# Fitting an antibody to a response regulator domain

How can an antibody hold exposed nonpolar side chains when charged groups lie all around them? This site on a response regulatory domain-containing protein from Rhizobiaceae sets phenylalanine, methionine and isoleucine among glutamates and arginines. Covering nonpolar surface is generally favorable, but stripping water from a charge is costly unless a partner takes its place.

Every structure and binding outcome here comes from a predictive model, and none has been measured.

Target sequence: MRILVVDREFLVAMEVEAVLAEALPCEVQIATPRNYAVELERARFNVIVIDSALIDAENGEAARRLRASGAGLVFTTLGFEDMAGMQGWDGITVVSKPFDDHHLVEAVKNAARV

Starting antibody Fv: VH: QVQLVQSGAEVKKPGSSVKVSCKASGGTFGSLGLSWVRQAPGQGLEYLGYIFPQFDTTRYNQKFKGRVTITADKSTSTAYMELSSLRSEDTAVYYCARGTGWEWIPGQLQYWGQGTMVTVSS VL: DVVMTQSPLSLPVTLGQPASISCRSSQSPVDSKRHVQRYWFQQRPGQSPRRLIYKGSNRDSGVPDRFSGSGSGTDFTLKISRVEAEDVGVYYCMQSYQGLTTFGQGTKLEIK

This is the structural model for those sequences.
């Protein structure tokens, strides 16, 4: 299972990688907001774990890119408002920061089944 | 295949500085991130730190805080480690190391340079 | 500071026999909930280190299946099911947390 983790904060991305690599048979790559599109062009991923703050309008460039990737999606967030779901992303799991390890791992497993 | 080629051996006096280079080739790199490790003669491996330019991040082993500086030059595919205020205890082979892939994850030390002997003597 | 303690430091082994090297992190029980990655390295005489096991139990490409890594929490182990002459060298455990790593002291494996 190949997983892409996208977050602007380096230590957050490293922690997500560490939680997933310990719990799952996976390969994880981390990327910044500035360059994750390049990673999507260079490889296919089963799951993308991405900071919800990076999602532009429902039909914006980031949304189109993520939907076109074919990957399962998991959004991470600091905000309670996103926990109820995000407009245009019905059925996408949202995981709060700081992470509960079990919730994060289960979210990724469920996203990979799609 | 990723190859890491380091600069040649150096002899330095106590109190001076050394700058070791590591040129990366044979792979596709999004950024020139890598780690530095040293080994004193007859001793074990000791981690110095890493650079991860994608996140503008350089992190060091606290033992070397203030003495070690790690930099990278993407235009030449070369990383550098500079150690200042040298002591005889800094006599060691210095290695660069990294993993594979476009965006290497720090701490994955899959590929190693050949090592650079730095001798600190009066 | 985390200290990685290997046991044994010297390991004479008869050809064809199993070998086991233990590694323990000095992390407290509270700190053992940190998600750290565990690695094993081999250094043959006169060579650069070579990674054998990454992220707990995964063998690198070209590493024989007689090498296996296992463990949890603060303790982990490298096992060699049948030692061969080419296995002579020094073995290091390594813990990685947020990219910063700590090596064990090394275990010298020799054929007796």
């Amino acid at each position: 299972m190949r997983i892409l983790v996208v977050d602007r904060e380096f230590l957050v991305a490293m922690e997500v990688e560490a939680v997933l690599a310990e719990a799952l048979p996976c390969e994880v790559q981390i990327a910044t907001p500035r360059n994750y599109a390049v990673e999507l062009e260079r490889a296919r991923f089963n799951v993308i774990v991405i900071d919800s703050a990076l999602i532009d309008a429902e039909n914006g460039e980031a949304a189109r890119r993520l939907r076109a990737s074919g990957a399962g999606l998991v959004f991470t967030t600091l905000g309670f408002e996103d926990m109820a779901g995000m407009q245009g992303w019905d059925g996408i799991t949202v995981v709060s920061k700081p992470f509960d390890d079990h919730h994060l791992v289960e979210a990724v497993k469920n996203a990979a089944r799609v | 295949q990723v190859q890491l080629v380091q600069s040649g051996a150096e002899v330095k006096k106590p109190g001076s500085s050394v700058k070791v280079s590591c040129k990366a080739s044979g792979g596709t790199f999004g950024s020139l991130g890598l780690s530095w490790v040293r080994q004193a003669p007859g001793q074990g491996l000791e981690y110095l730190g890493y650079i991860f330019p994608q996140f503008d991040t350089t992190r060091y082993n606290q033992k070397f805080k203030g003495r070690v500086t790690i930099t990278a030059d993407k235009s030449t595919s070369t990383a550098y480690m500079e150690l200042s205020s040298l002591r005889s205890e800094d006599t060691a082979v210095y290695y660069c190391a990294r993993g594979t892939g476009w965006e290497w994850i720090p701490g994955q030390l899959q590929y190693w340079g050949q090592g650079t002997m730095v001798t600190v003597s009066s | 500071d985390v200290v990685m303690t290997q046991s044994p430091l010297s390991l004479p082994v008869t050809l064809g026999q199993p070998a086991s090297i233990s590694c323990r992190s000095s992390q407290s029980p509270v700190d053992s909930k940190r998600h750290v990655q565990r690695y094993w390295f081999q250094q043959r005489p006169g060579q650069s280190p070579r990674r054998l096991i990454y992220k707990g139990s995964n063998r690198d490409s070209g590493v024989p299946d007689r090498f296996s890594g296992s463990g949890s929490g603060t303790d982990f182990t490298l096992k060699i099911s049948r030692v061969e002459a080419e296995d002579v060298g020094v073995y290091y455990c390594m813990q990685s947390y947020q990219g910063l790593t700590t090596f064990g002291q090394g275990t010298k494996l020799e054929i007796k």

H: and L: mark the antibody's heavy and light chains, and unprefixed residues belong to the target. Numbering runs sequentially along each chain. Each variant is built on and compared with the baseline, the best design so far.

## 1. H:Phe55Leu

Can leucine stand in for this aromatic ring in CDR-H2? The predicted effect is strongly negative, and the starting design remains the baseline.

H:Phe55 lies against two stretches of the target, Arg8 to Phe10 and Ile30 to Thr32. With leucine, the model cannot place the antibody reliably. Leucine is also nonpolar, so the ring's broad, flat shape probably matters.

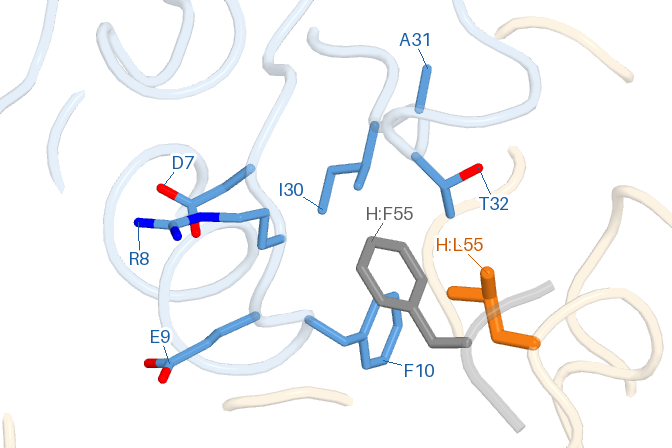
H:Phe55Leu beside Arg8, Phe10, Ile30 and Thr32, with the old side chain gray, the new one orange and target residues blue. Here and below, any dashes link polar atoms that lie close in one sampled model; the text goes by what most predictions agree on, which may be fewer bonds.

## 2. H:Phe52Val

What happens when the other CDR-H2 phenylalanine shrinks to valine? Predicted binding is improved, and H:Phe52Val enters the baseline.

The ring touches Phe10 and Ile30, whereas valine reaches only Phe10. Meanwhile, H:Trp104 settles against Gln29 and Ile30, and L:His35 against Glu22. The smaller side chain may make room for CDR-H3 to approach the target's strand.

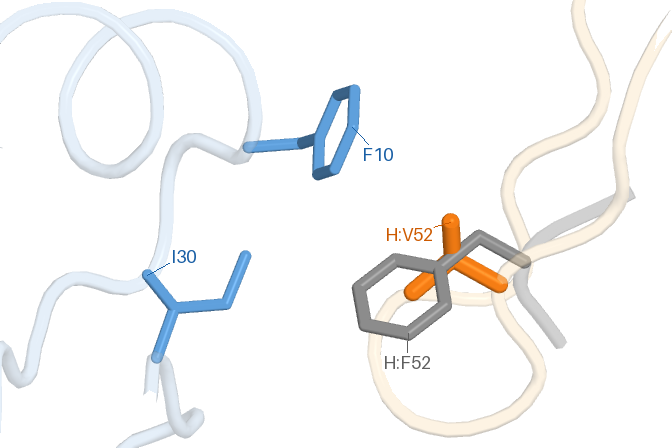
H:Phe52Val with Phe10 and Ile30.

## 3. H:Trp104Gln

How does polar glutamine compare with tryptophan in CDR-H3? Predicted binding is essentially unchanged, so the baseline keeps tryptophan.

Glutamine retains the contact with Gln29 and gives up Ile30. This suggests that the contact between tryptophan and Ile30 is dispensable and does not by itself explain the previous gain.

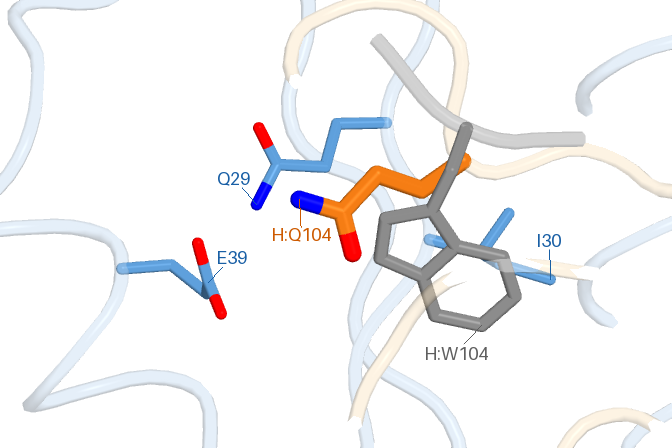
H:Trp104Gln with Gln29, Ile30 and Glu39.

## 4. H:Gln54Asp

Does a shorter, acidic side chain suit this CDR-H2 position? The mutation is expected to reduce affinity and is set aside.

Glutamine rests against Asn35, and aspartate hydrogen bonds to it. H:Trp104 gains contact with Glu17 and a hydrogen bond to the Val28 backbone. However, H:Trp102 leaves Ala43, H:Ile105 leaves Ile30, and L:His35 loses its close fit against Asp101. These scattered losses may outweigh the new bonds.

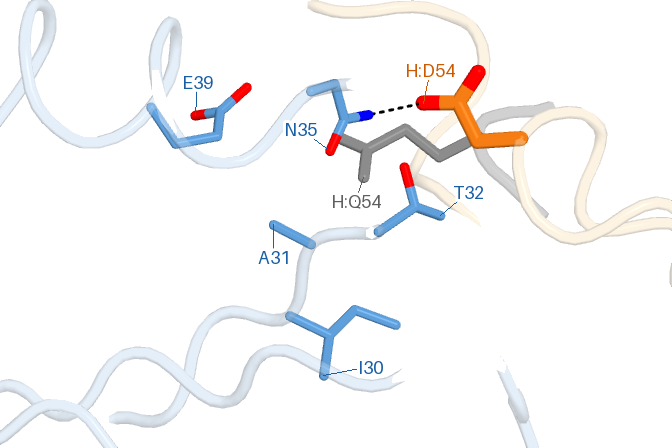
H:Gln54Asp near Thr32, Asn35 and Glu39.

## 5. H:Trp104Leu and L:Gln37Trp

What if CDR-H3 loses a tryptophan while CDR-L1 gains one? This variant is inferior by the score, and neither mutation is kept.

L:Trp37 sits against Ala18, Ala21 and Glu22, which glutamine only grazes. H:Leu104, though, loses Gln29 and scarcely reaches Ile30. Packing also lapses between H:Phe55 and Ala31, and between L:His35 and Asp101. Bulk against the helix may disturb the fit elsewhere, but the effects of the two mutations cannot be separated.

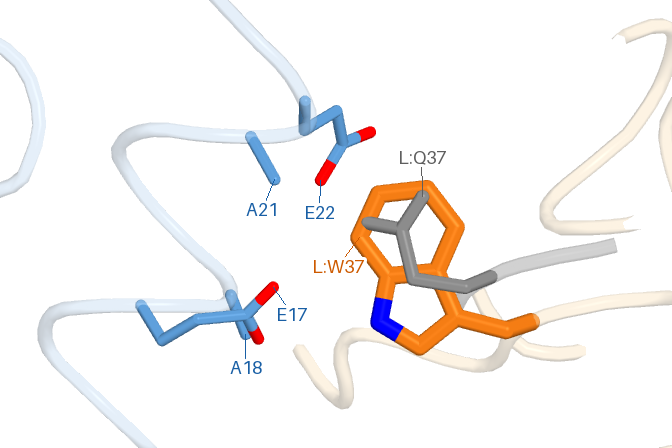
L:Gln37Trp with Glu17, Ala18, Ala21 and Glu22.

## 6. H:Ile105Ala and L:Gln37Ile

How does alanine in CDR-H3 fare alongside isoleucine in CDR-L1? Predicted binding is reduced, and the baseline stands.

H:Ile105 spans Met14, Glu17 and Ile30, but alanine reaches only Met14. L:Ile37 makes no consistent contact to replace glutamine's faint ones. Elsewhere, H:Gln54 gains Thr32 and H:Trp104 gains Phe10, while H:Trp102 loses Ala43. Removing a nonpolar bridge between helix and strand is a plausible cause, although either mutation could contribute.

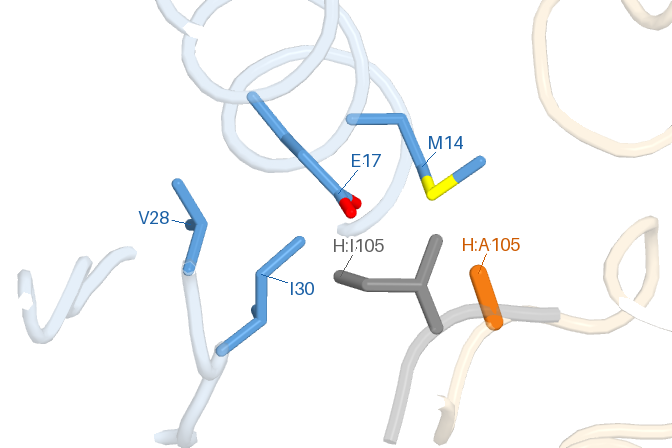
H:Ile105Ala with Met14, Glu17, Val28 and Ile30.

## 7. L:Gln98Arg

Is a positive charge useful here in CDR-L3? The predicted effect is negative, so glutamine stays.

Arginine trades glutamine's contact with Leu11 for a salt bridge to Glu15, and L:Arg34 pairs with Asp101. Yet H:Ile105 loses Met14 and Ile30, and H:Trp104 loses Gln29. Salt bridges at a surface compete with water and may not repay that lost packing.

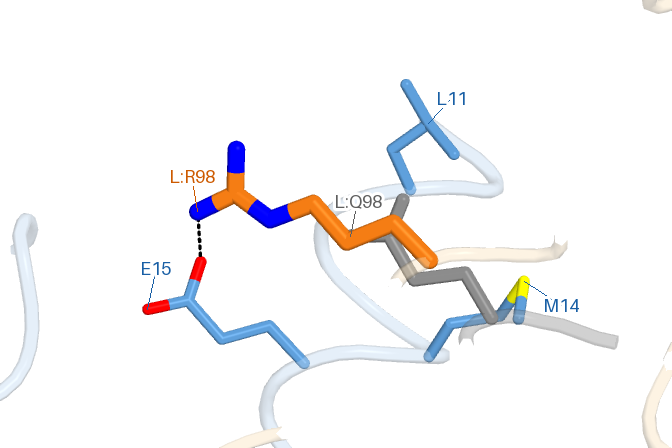
L:Gln98Arg with Leu11, Met14 and Glu15.

## 8. H:Pro106Ser

What follows when serine replaces the proline of CDR-H3? The mutation is expected to enhance affinity and joins H:Phe52Val in the baseline.

Proline touches Phe10 and Met14. Serine has no lasting target contact, but the antibody shifts position. H:Trp102 leaves Arg2, Ala43 and Phe45 and forms a backbone-to-backbone hydrogen bond with Ile30. H:Leu32 also meets Ile30, and H:Trp104 meets Phe10. Because proline restricts the backbone, its removal may let the loop find a better fit.

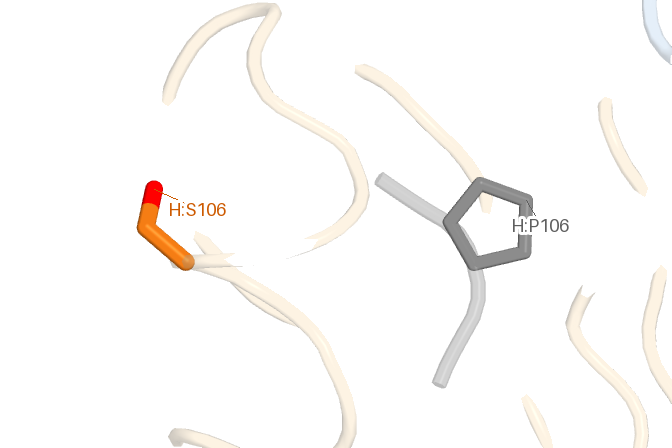
H:Pro106Ser, with the old binder superimposed on the new pose.

## 9. H:Tyr50His and H:Phe55Leu

Can the shifted interface accept two smaller side chains in CDR-H2? Predicted binding is greatly reduced, and both mutations are dropped.

In the baseline, both rings contact Phe10, and H:Phe55 also meets Arg8, Glu9, Ile30 and Thr32. The variant yields no dependable arrangement. H:Phe55Leu alone is very damaging in variant 1 and could suffice here, leaving the effect of H:Tyr50His unknown.

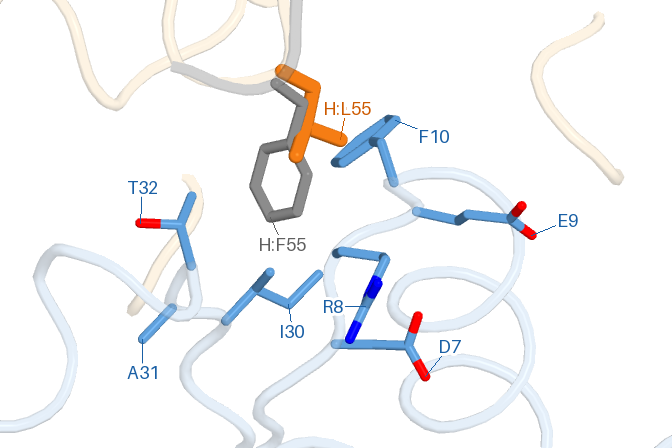
H:Phe55Leu near Arg8, Phe10, Ile30 and Thr32, with the variant overlaid on the earlier design's pose.

## 10. H:Thr57Asn and H:Ile105Met

What do asparagine in CDR-H2 and methionine in CDR-H3 do together? The predicted effect is about neutral, and the baseline is retained.

Asparagine touches Phe10 just as threonine does. Methionine reproduces isoleucine's contacts in the shifted pose, lying against Glu17 and Ala18 and bonding to Glu17 through its backbone. Acidic H:Glu103 merely exchanges one like-charged neighbor, Glu27, for another, Glu17. The preserved contacts fit the similar outcome.

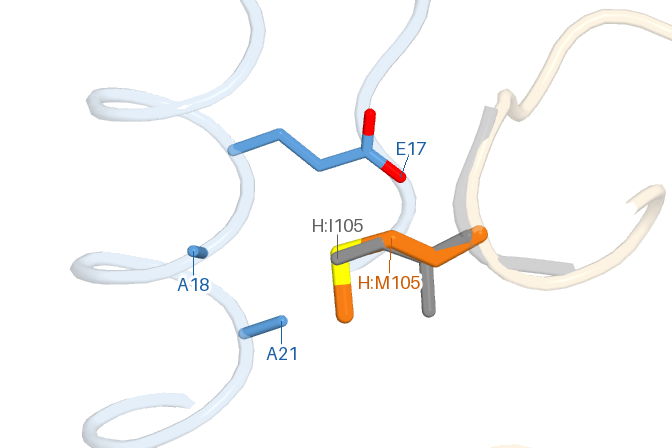
H:Ile105Met with Glu17, Ala18 and Ala21.

## 11. L:Lys55Tyr

Could tyrosine serve in place of this CDR-L2 lysine? The variant is far inferior by the score, so lysine remains.

Lysine only brushes Cys26 in the baseline, and tyrosine gives no trustworthy complex, so the contacts do not explain the drop. Lysine does pair with Glu17 in the starting design, and its charge may still help near this acidic surface. Alternatively, the ring may not fit.

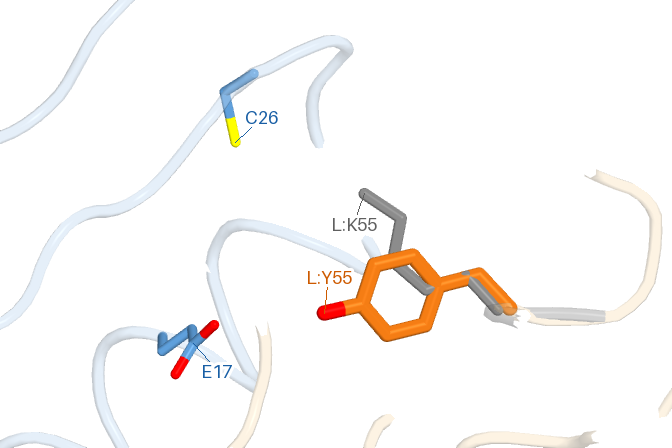
L:Lys55Tyr near Glu17 and Cys26, with the variant overlaid on the earlier design's pose.

## 12. H:Phe55His and H:Arg59Trp

How does CDR-H2 respond to histidine and tryptophan at these positions? The pair is expected to reduce affinity sharply and is not carried forward.

The baseline has H:Phe55 on the patch around Phe10 and Ile30, and H:Arg59 against Leu11. The variant cannot be positioned with any certainty. A smaller, more polar ring probably suits that patch poorly, though the tryptophan may share the blame.

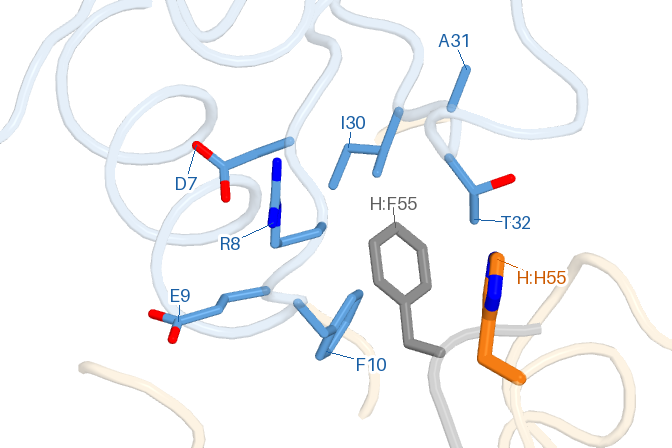
H:Phe55His near Arg8, Phe10, Ile30 and Thr32, with the variant overlaid on the earlier design's pose.

## 13. L:His35Arg

Does it matter whether CDR-L1 carries histidine or arginine here? Predicted binding is about the same, and histidine stays.

Histidine lies against Ala18, Val19 and Glu22 and hydrogen bonds to Glu22 and Asp101. Arginine keeps Ala18 and Val19, loses Glu22, forms salt bridges with Glu15 and Asp101, and bonds to the Phe99 backbone. H:Glu103 also trades proximity to Glu27 for Glu17 and bonds to the Val28 backbone. The two polar networks appear comparable.

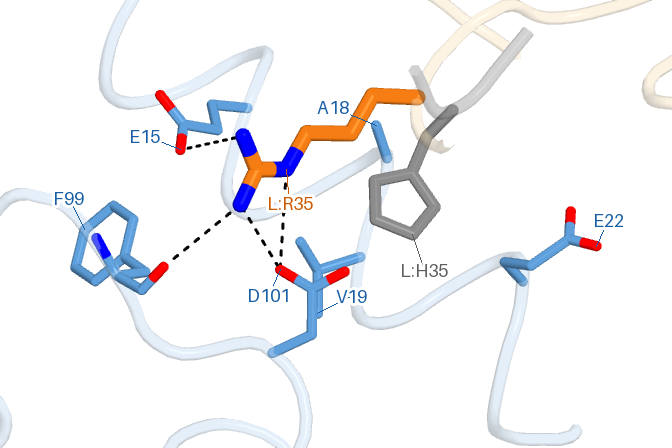
L:His35Arg with Glu15, Ala18, Val19, Glu22, Phe99 and Asp101.

## 14. L:Gly99Asp

What does aspartate do in place of this CDR-L3 glycine? The predicted effect is severely negative, and glycine is kept.

Glycine makes only glancing contact with Met14, and no credible placement emerges with aspartate. There may be too little room for a side chain, or a charge may be costly beside nonpolar Met14. The loop could also need glycine's backbone freedom.

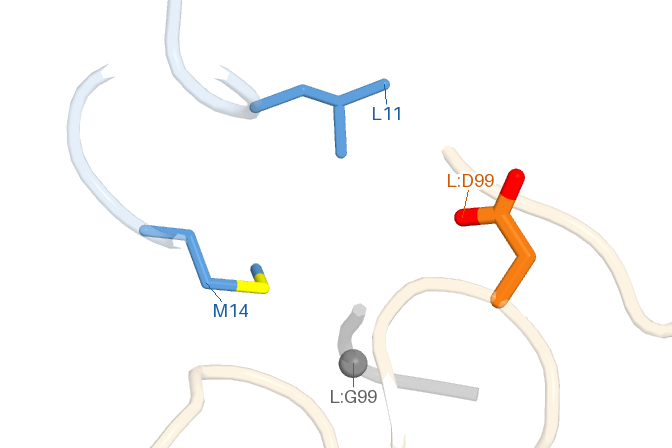
L:Gly99Asp near Leu11 and Met14, with the variant overlaid on the earlier design's pose.

## 15. H:Gln54Asp and H:Trp104Gln

How do these CDR-H2 and CDR-H3 mutations behave together on the present baseline? The variant is superior by the score, and both are adopted.

H:Gln54 grazes Thr32, and aspartate stays peripheral, skimming Thr32, Arg34 and Asn35. H:Gln104 keeps tryptophan's Phe10 contact and its backbone hydrogen bond to Glu17, but loses Met14. H:Trp102 regains Arg2, and H:Glu103 settles against Glu27 and nears Glu17. Ile30 loses its contact with H:Leu32 and its backbone bond with H:Trp102.

These contacts offer no clear explanation. Before the pose shift, H:Gln54Asp alone is unfavorable and H:Trp104Gln neutral. The gain could reflect the new pose or the pairing, so neither mutation can take the credit.

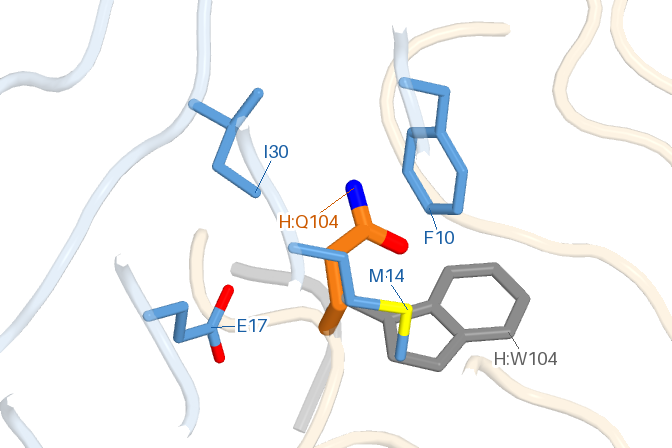
H:Trp104Gln with Phe10, Met14, Glu17 and Ile30.

## 16. L:Val36Ile

Does an extra carbon at this CDR-L1 position make a difference? Predicted binding is effectively unchanged, and the baseline keeps valine.

Valine only just reaches Glu22, and isoleucine has no persistent target contact. Neither seems to contribute much directly.

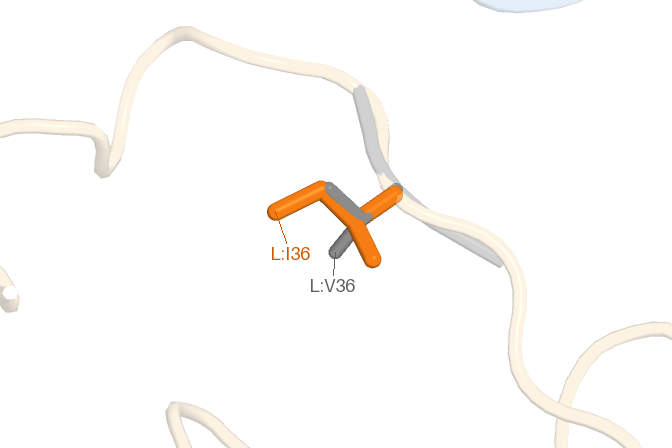
A close view of L:Val36Ile.

## 17. H:Glu103His

What happens when histidine replaces the glutamate in CDR-H3? The mutation is expected to reduce affinity, so glutamate remains.

Glutamate sits near the like charges of Glu17 and Glu27, rests against Glu27 and Val28, and hydrogen bonds to the Val28 backbone. Histidine removes the apparent repulsion and keeps the bond and the Glu27 contact, while H:Gln104 gains Ile30. Packing against Val28 is lost, which may matter, but the contacts do not fully explain the result.

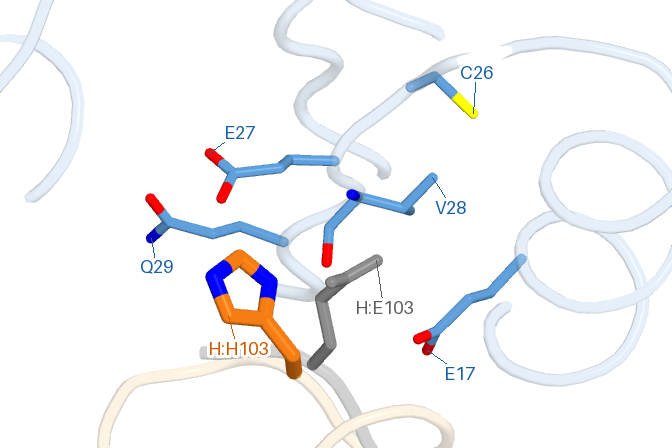
H:Glu103His with Glu17, Glu27, Val28 and Gln29.

## The resulting design

Variant 15 is the best overall, carrying H:Phe52Val, H:Gln54Asp, H:Trp104Gln and H:Pro106Ser. Its predicted binding is greatly improved over the start, and its interface is modelled with confidence.

Final sequence: VH: QVQLVQSGAEVKKPGSSVKVSCKASGGTFGSLGLSWVRQAPGQGLEYLGYIVPDFDTTRYNQKFKGRVTITADKSTSTAYMELSSLRSEDTAVYYCARGTGWEQISGQLQYWGQGTMVTVSS VL: DVVMTQSPLSLPVTLGQPASISCRSSQSPVDSKRHVQRYWFQQRPGQSPRRLIYKGSNRDSGVPDRFSGSGSGTDFTLKISRVEAEDVGVYYCMQSYQGLTTFGQGTKLEIK

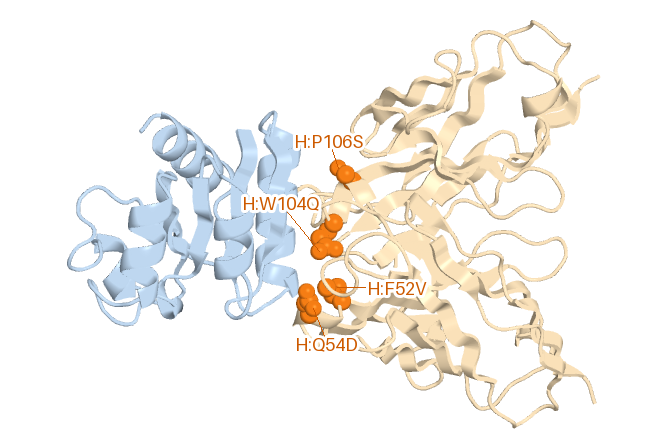
The final complex, with the target pale blue, the binder pale orange and side chains that differ from the start as orange spheres.

## What does this target want from a binder?

The predictions favor a largely nonpolar cradle for Phe10, formed by H:Tyr50, H:Val52, H:Phe55 and H:Thr57, with H:Gln104 alongside. H:Phe55 also reaches Ile30, and every variant replacing it fares far worse. Bulk is not always useful, since valine outperforms phenylalanine at H:52.

In CDR-H3, they favor serine over proline at H:106 and a sizeable nonpolar residue, isoleucine or possibly methionine, at H:105. The backbones of H:104 and H:105 bond to Glu17, while H:Trp102 and H:Glu103 cover the target's strands. H:Gln104 is favored together with H:Asp54 once H:Ser106 is present.

On the light chain, L:35 suits histidine or arginine, either of which can cover Ala18 and Val19 while bonding to nearby acids. The predictions argue against tyrosine for L:Lys55 and aspartate for L:Gly99, however slight the original contacts look. They also caution against choosing by charge alone: adding a salt bridge at L:98 and removing a like charge at H:103 both come with lost packing and weaker predicted binding.